Designing a minibinder against a BrnT family toxin

The target is a BrnT family toxin from Alphaproteobacteria, or possibly one domain of it: MKILWDEHKRVVNLEAHGLDFADLDGAYFESAVIRPSYSGRYLAFGRLNADAVAVVFKPLGREAISVISLRPANRRERELFDG

The starting design is a 71-residue minibinder: QNKYKSKAEVVKTVDIIADTFFIMMGNKKWIKEMKSLISLAKTLAEEYGNQPFLNRYHFIKKEFDEEYPGQ

Here is the predicted structure of the unmutated complex.
């Protein structure tokens, strides 16, 4: 699986949340709780290193995704995967 | 009137609004900006009467209300 993004979105997201799309890997998405979102996007919730984070992404065929946003998970979202 | 665009251009605009909304989501300092984006999405959905726009508006509105109840 390839993890891709628009560089402009990465820069804006990094400024907004201090979190870098480049830190995402396949392990995050393999263990995340994933739900459908808008316009063929999906919302993922899971742990990236020490951080509980939420990710919006769009599939690009079977072997790639495009990352749209990466932010801290809220309390309700953390309960979805931390039990 | 000059705001009337092709259906494809309006869908792209609403998707940009939703993508921008989700970048802001989770930071309380952006609540006013998120409200503005939701209002703009609603206006576009009503003006163009398009079901995909209504769906996108309802989705971001629901996510906002769940995150910031009473706002």
């Amino acid at each position: 699986m390839k993890i891709l993004w628009d560089e402009h979105k990465r820069v804006v997201n990094l400024e907004a949340h201090g979190l870098d799309f480049a830190d995402l890997d396949g392990a995050y998405f393999e263990s995340a709780v994933i739900r459908p979102s808008y316009s063929g996007r999906y919302l993922a919730f899971g742990r990236l290193n020490a951080d509980a984070v939420a990710v919006v992404f769009k599939p690009l065929g079977r072997e790639a995704i495009s990352v749209i946003s990466l932010r801290p998970a809220n309390r309700r979202e953390r309960e979805l995967f931390d039990g | 009137q000059n705001k009337y665009k092709s259906k494809a251009e309006v869908v792209k605009t609403v998707d940009i609004i939703a993508d921008t909304f989700f970048i802001m989501m989770g930071n309380k300092k952006w609540i006013k900006e998120m409200k503005s984006l939701i209002s703009l999405a609603k206006t576009l959905a009503e003006e163009y009467g398009n079901q995909p726009f209504l769906n996108r508006y309802h989705f971001i509105k629901k996510e906002f209300d769940e995150e910031y109840p009473g706002q």

The site on the target spans helical residues (Lys9, Val12, Asn13, Ala16, His17 and Arg76), strand residues (Ser37, Tyr38, Arg41, Val56, Ile68, Ser69 and Arg71) and the loop residues Ser39 and Asn74. It mixes positive charges with nonpolar surface. All structures and outcomes here are predicted by computation, and none has been measured in the laboratory.

At the start, the binder's first helix sets Asp19 in salt bridges with target Lys9 and Arg41, Ala18 against target Tyr38, and Phe22 against target Tyr38 and Val56. From its third helix, Arg56 hydrogen bonds to target Ser39, Phe59 rests on target Ser37 and Tyr38, and Glu66 and Glu67 reach target Arg76 and Asn74, respectively. Every mutation is in the binder, and each round builds on, and is compared with, the best design so far.

1. Proline 52 to aspartate and arginine 56 to leucine, both in the third helix, send computed binding sharply up. Leu56 trades the arginine's hydrogen bond to target Ser39 for packing against target Tyr38, which Asp52 only grazes. Binder Val14 also meets that ring, while binder Asp15 and Asp19 lose hydrogen bonds. Nonpolar contact and a less positive binder plausibly suit this basic site, but neither mutation can be credited alone. Both are carried forward.

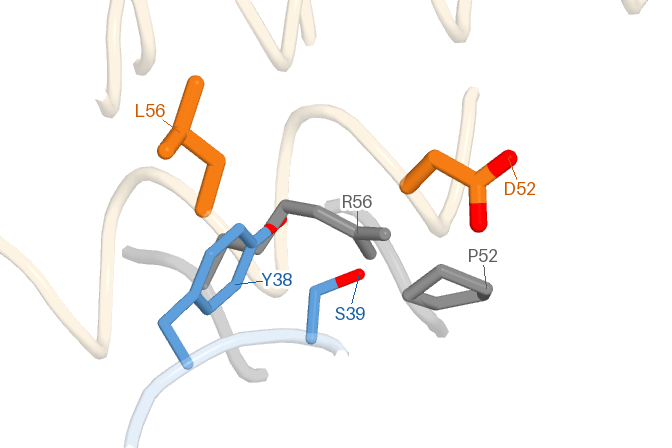
Arginine 56 to leucine and proline 52 to aspartate beside target Tyr38 and Ser39, with old side chains in gray, new ones in orange and target residues in blue. In every panel, a dashed line is a polar contact in that particular model; a bond that most other predictions lack is treated as absent in the text.

2. Changing phenylalanine 22 to tryptophan in the first helix brings computed binding down steeply. The phenylalanine lies against target Tyr38, Arg41 and Val56, whereas the tryptophan keeps only Val56 of these and reaches target Leu43. Binder Ala18 and Ile23 lose contacts too, suggesting that the larger ring disturbs how the helix sits. Phe22 stays.

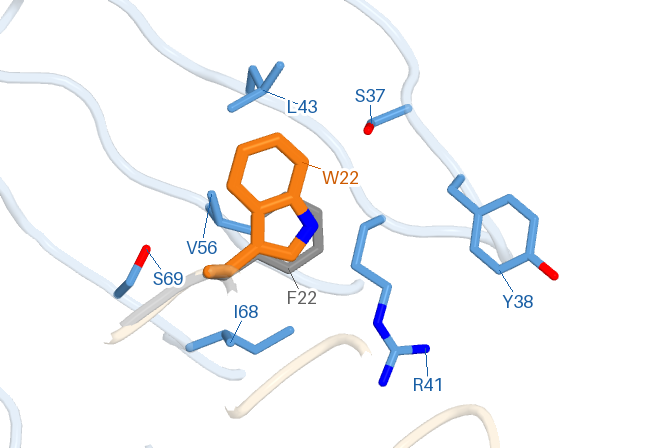
Phenylalanine 22 to tryptophan, with target Tyr38, Arg41, Leu43 and Val56.

3. This round pairs aspartate 19 to glutamate with leucine 56 to histidine, and computed binding goes far down. Glu19 retains the salt bridges to target Lys9 and Arg41, and His56 touches target Tyr38 and hydrogen bonds to target Ser39. However, binder Val14, Phe22 and Ile23 each lose some packing. The longer acid may displace the first helix, or histidine may be a poor substitute for leucine. Neither is kept.

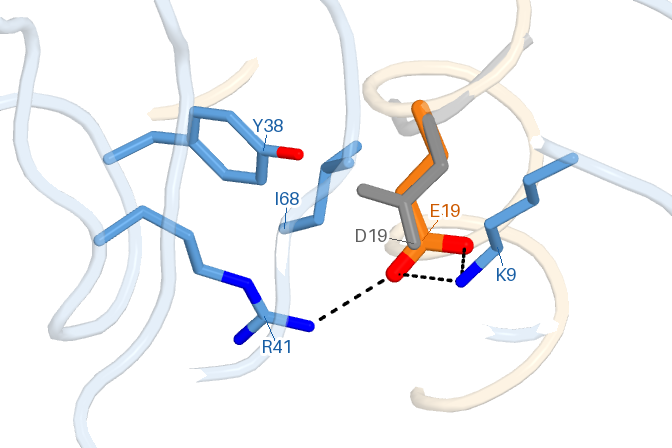
Aspartate 19 to glutamate, with target Lys9, Tyr38, Arg41 and Ile68.

4. With phenylalanine 22 to tryptophan and glutamate 67 to tryptophan, computed binding falls heavily. Trp22 again leaves target Tyr38 and Arg41 for Leu43. In the third helix, Trp67 lies against target Arg71, Asn74 and Glu77, giving up a hydrogen bond to Asn74 and a salt bridge to target Arg76. Round 2 suggests that Trp22 could account for the fall by itself. Both mutations are dropped.

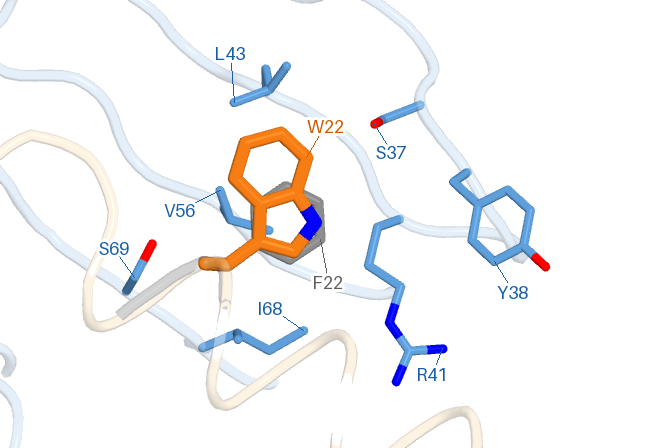
Phenylalanine 22 to tryptophan, among target Tyr38, Arg41, Leu43, Val56 and Ile68.

5. Glycine 26 to asparagine, in the loop after the first helix, drives computed binding far down. The glycine only brushes target His17 and Arg71, and the mutant cannot be placed reliably on the target, so contacts offer little explanation. The loop may need glycine's small size or its tolerance of unusual backbone angles. Gly26 remains.

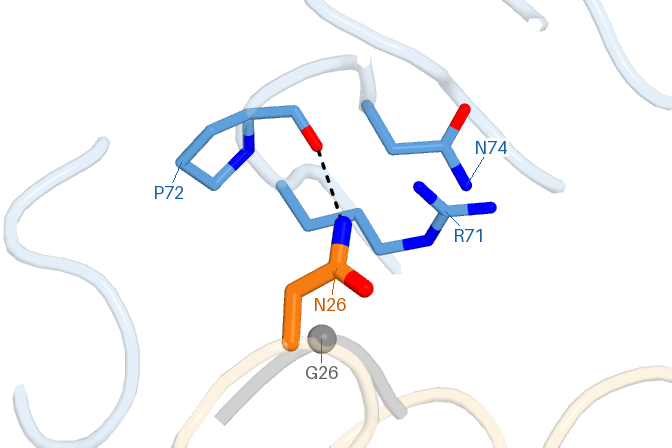
Glycine 26 to asparagine, near target Arg71, Pro72 and Asn74.

6. Mutating aspartate 19 to alanine causes a large drop in computed binding. The aspartate pairs with target Lys9 and Arg41 and touches target Ile68; with alanine, no dependable model of the complex emerges. Because this mutation comes alone, it shows that the position matters, probably because a carboxylate balances the neighboring positive charges. Asp19 is retained.

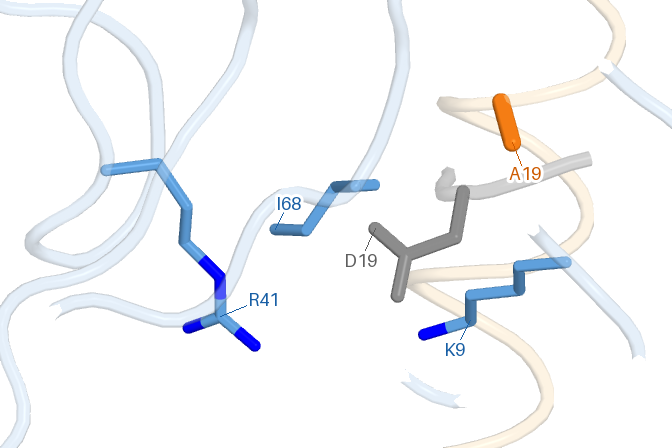
Aspartate 19 to alanine, with target Lys9, Arg41 and Ile68.

7. Alanine 18 to leucine, in the first helix, moves computed binding up. Alanine reaches only target Tyr38, while leucine also lies against target Arg41. Binder Val14, Phe22 and Leu56 give up their packing on Tyr38, and Leu56 gains a backbone hydrogen bond to it. The longer side chain probably fills the space between the tyrosine ring and the arginine, whose hydrocarbon stem can serve as nonpolar surface. Leu18 joins the best design so far.

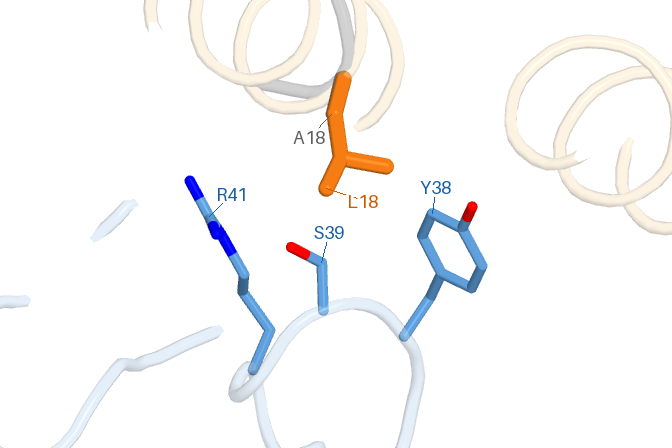
Alanine 18 to leucine, beside target Tyr38, Ser39 and Arg41.

8. Methionine 24 to tyrosine leaves computed binding about level. At the end of the first helix, the methionine has no consistent partner on the target, and the tyrosine merely skims target Val12 and His17. Such glancing contact seems to add little, and Met24 stays.

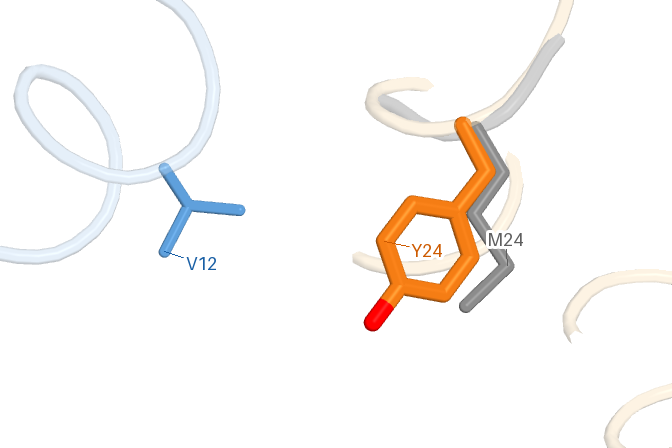
Methionine 24 to tyrosine, near target Val12.

9. Aspartate 19 to glutamine and leucine 56 to lysine together take computed binding down a long way. The mutant has no trustworthy bound arrangement to inspect. Glutamine lacks the charge that paired with target Lys9 and Arg41, and lysine brings positive charge to a position beside target Tyr38. Either could be unwelcome at a basic site, and both are discarded.

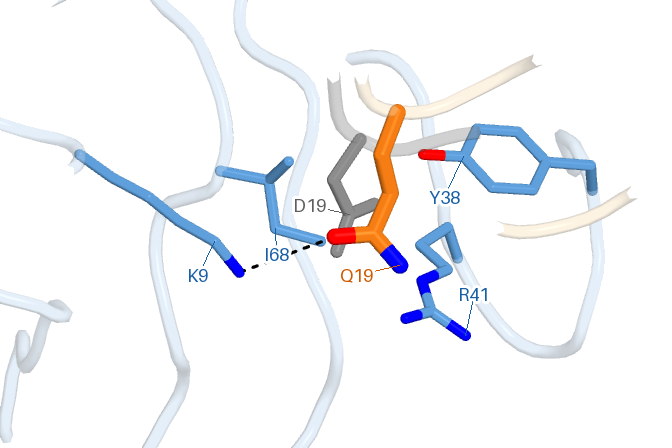
Aspartate 19 to glutamine, with target Lys9, Tyr38, Arg41 and Ile68.

10. After valine 11 to glutamine in the first helix, computed binding is essentially unchanged. The valine makes no lasting contact, while the glutamine hydrogen bonds to target Ser39. That bond may do little more than replace bonds both groups would make with water. Val11 is kept.

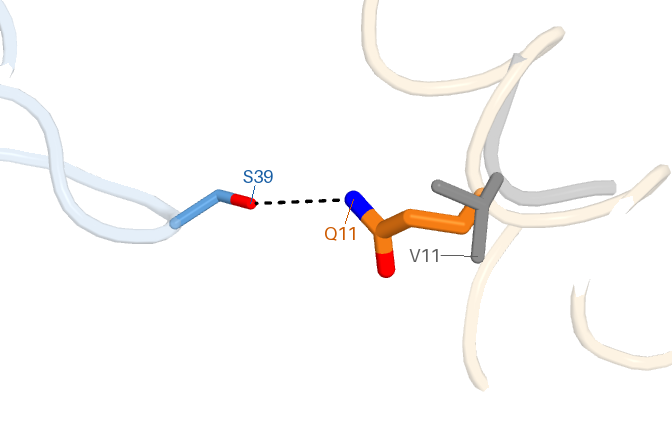
Valine 11 to glutamine, near target Ser39.

11. Glutamate 67 to asparagine makes no appreciable difference to computed binding. Both side chains hydrogen bond to target Asn74, so a shorter, neutral group appears to serve about as well at this end of the third helix. The best design so far keeps Glu67.

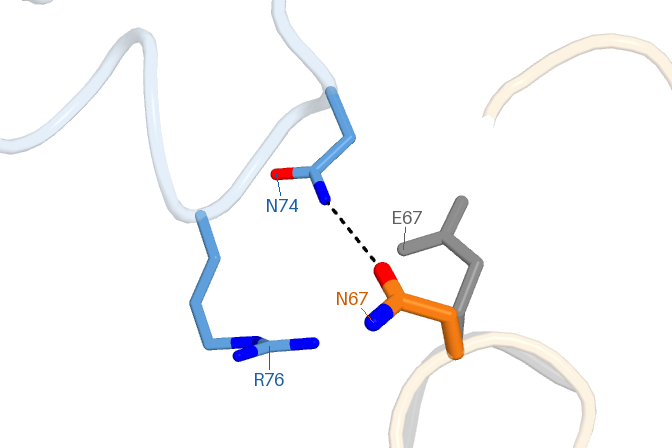
Glutamate 67 to asparagine, with target Asn74 and Arg76.

12. When the mutation is phenylalanine 22 to glutamine, computed binding goes down. In the current design the ring contacts target Arg41, Val56 and Ile68. Glutamine holds on to Val56 and adds a backbone hydrogen bond to target Ser69, which apparently does not repay the lost packing. Taken with the tryptophan result, this suggests that both size and nonpolar character matter. Phe22 stays.

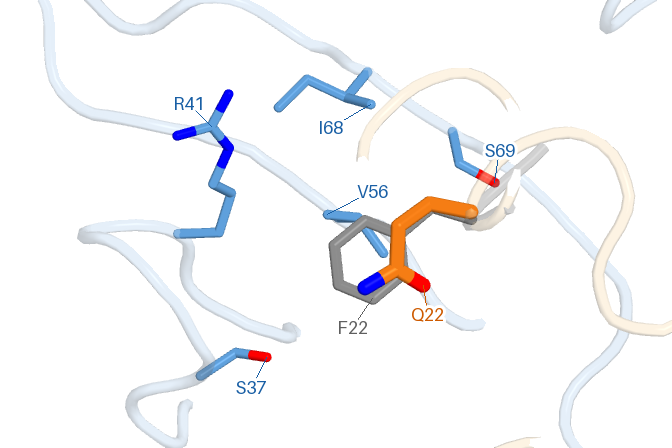
Phenylalanine 22 to glutamine, among target Arg41, Val56, Ile68 and Ser69.

13. Tryptophan 30 to leucine, in the loop after the first helix, raises computed binding. The tryptophan rests on target Ala16, whereas the leucine hardly reaches it, so the contacts do not explain the gain. Perhaps a smaller side chain lets the loop settle more comfortably. Leu30 is carried forward.

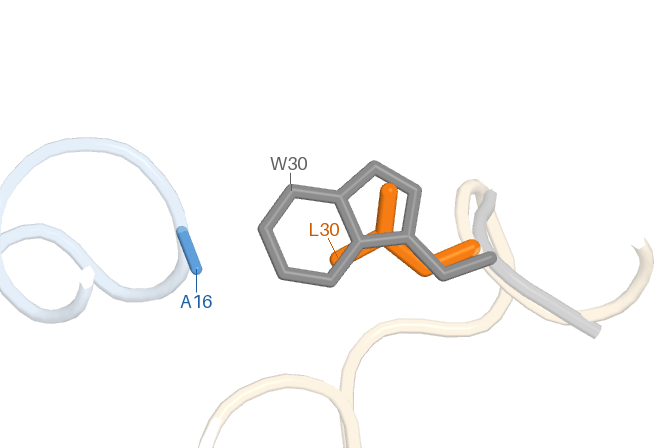
Tryptophan 30 to leucine, beside target Ala16.

14. Combining aspartate 19 to tyrosine with glutamate 66 to tyrosine pulls computed binding sharply down. The prediction gives no reliable placement for this binder. Glu66 has only a faint contact with target Arg76, whereas Asp19 forms salt bridges with target Lys9 and Arg41. Given round 6, losing the aspartate is the likelier cause, though this round cannot separate the mutations. Neither is adopted.

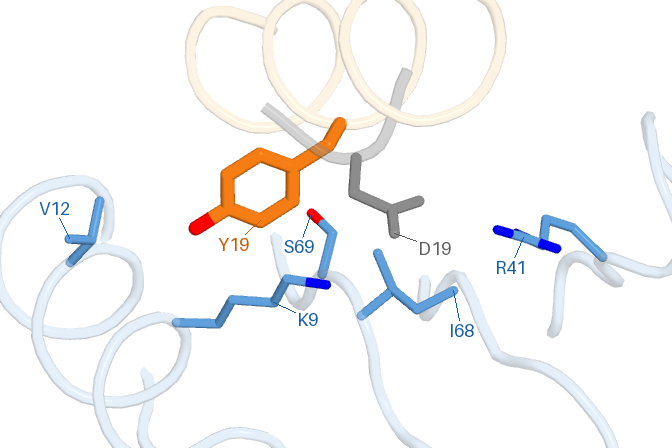
Aspartate 19 to tyrosine, with target Lys9, Val12, Arg41 and Ile68.

15. Leucine 18 to glycine lowers computed binding greatly. Packing against target Tyr38 and Arg41 gives way to a backbone hydrogen bond with Tyr38. Binder Asp15 and Asp19 gain contacts, but binder Phe22, Ile23 and Leu56 lose some. Glycine probably leaves a gap at the interface, and its flexibility may also loosen the helix. Leu18 remains.

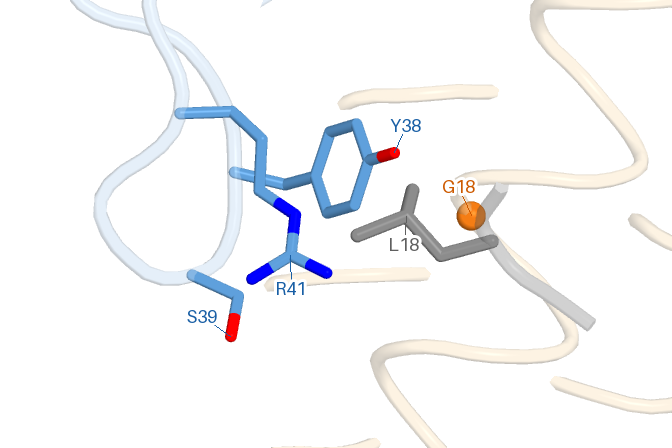
Leucine 18 to glycine, beside target Tyr38, Ser39 and Arg41.

16. With aspartate 52 to histidine and glutamate 67 to isoleucine, computed binding holds roughly steady. Either residue at position 52 only grazes target Tyr38. Ile67 gives up the hydrogen bond to target Asn74 and the salt bridge to target Arg76, keeping just a light touch on Asn74. Unless opposing effects cancel, both positions seem tolerant. Asp52 and Glu67 stay.

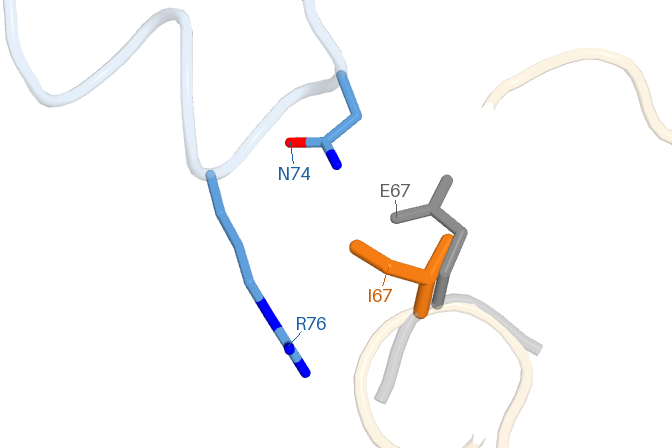
Glutamate 67 to isoleucine, with target Asn74 and Arg76.

17. Changing leucine 18 to proline sends computed binding down. Proline still meets target Tyr38, and binder Phe22 and Leu56 return to that ring, but position 18 no longer reaches target Arg41. Proline may also strain the helix, although its remaining nonpolar contact could be why it costs less than glycine. Leu18 is retained.

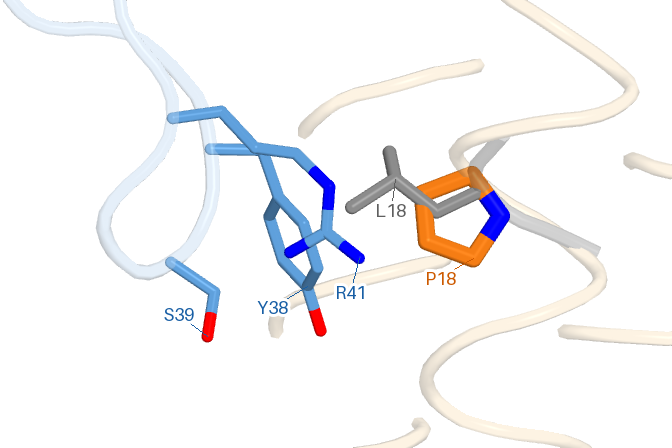
Leucine 18 to proline, beside target Tyr38, Ser39 and Arg41.

18. Aspartate 15 to histidine, in the first helix, leaves computed binding about where it is. A salt bridge with target Arg41 is replaced by hydrogen bonds to target Ser39 and Arg41 and by packing against the arginine, which binder Leu18 stops touching. Gains and losses appear to balance, and Asp15 stays.

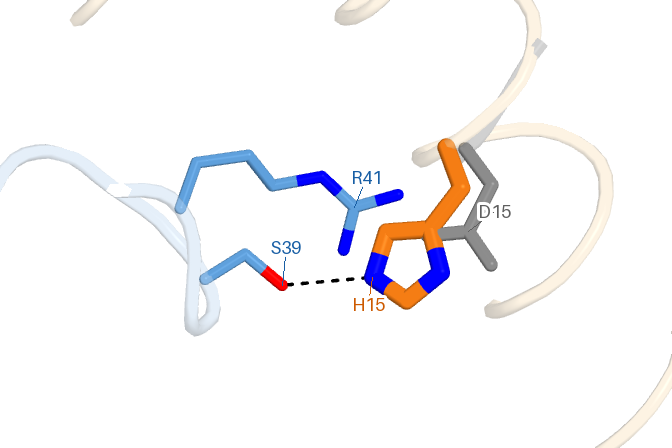
Aspartate 15 to histidine, with target Ser39 and Arg41.

19. Phenylalanine 59 to methionine, in the third helix, brings computed binding down. Both side chains contact target Tyr38, and binder Glu63 now joins in. Yet binder Leu18 and Leu56 lose their contacts with that tyrosine, and binder Glu67 loses its salt bridge to target Arg76. A rigid ring may organize this region better than a flexible chain does. Phe59 is kept.

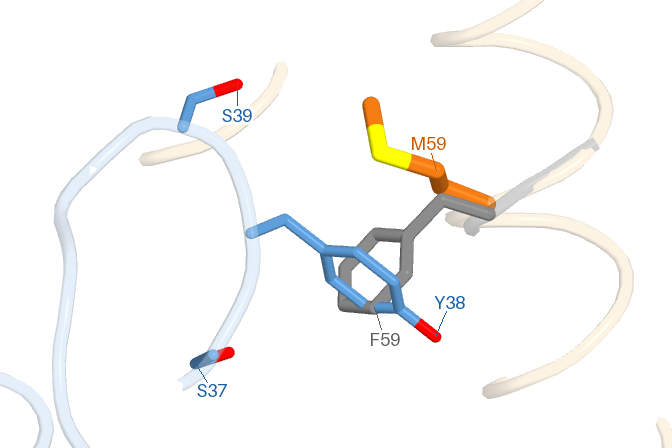
Phenylalanine 59 to methionine, with target Ser37, Tyr38 and Ser39.

The best design overall comes from round 13 and carries alanine 18 to leucine, tryptophan 30 to leucine, proline 52 to aspartate and arginine 56 to leucine. Its computed binding is far above that of the start, and its interface is predicted with confidence.

Its sequence is: QNKYKSKAEVVKTVDIILDTFFIMMGNKKLIKEMKSLISLAKTLAEEYGNQDFLNLYHFIKKEFDEEYPGQ

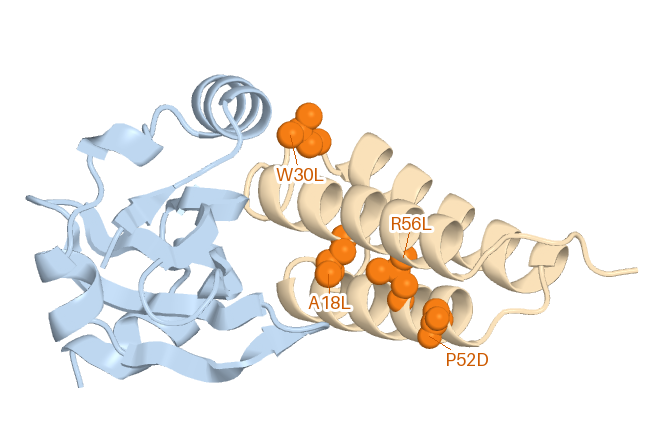
The whole final complex, with the target in pale blue, the binder in pale orange and the side chains that differ from the start as orange spheres.

The predictions favor a binder whose first helix presents a short acid flanked by well-fitted nonpolar side chains. Binder Asp19 pairs with target Lys9 and Arg41, and every variant lacking it has much lower computed binding, although only alanine is tried alone. Position 18 favors leucine, long enough to span target Tyr38 and Arg41. Position 22 favors phenylalanine against target Arg41 and Val56. Binder Ile23, never varied, extends the interface to target Lys9, Val12, Asn13 and His17.

On the binder's third helix, the predictions favor phenylalanine at 59 and probably leucine at 56, both beside target Tyr38, though position 56 is never changed alone. In the loop after the first helix, they favor glycine at 26 and leucine over tryptophan at 30. Binder positions 11, 15, 24 and 67 tolerate some substitution, as does 52 going from aspartate to histidine, but none of these swaps brings a predicted gain. The changes to avoid, by these predictions, are replacing Asp19, putting glycine or proline at 18, making 22 bulkier or polar, putting asparagine at 26 and trading the ring at 59 for a flexible chain.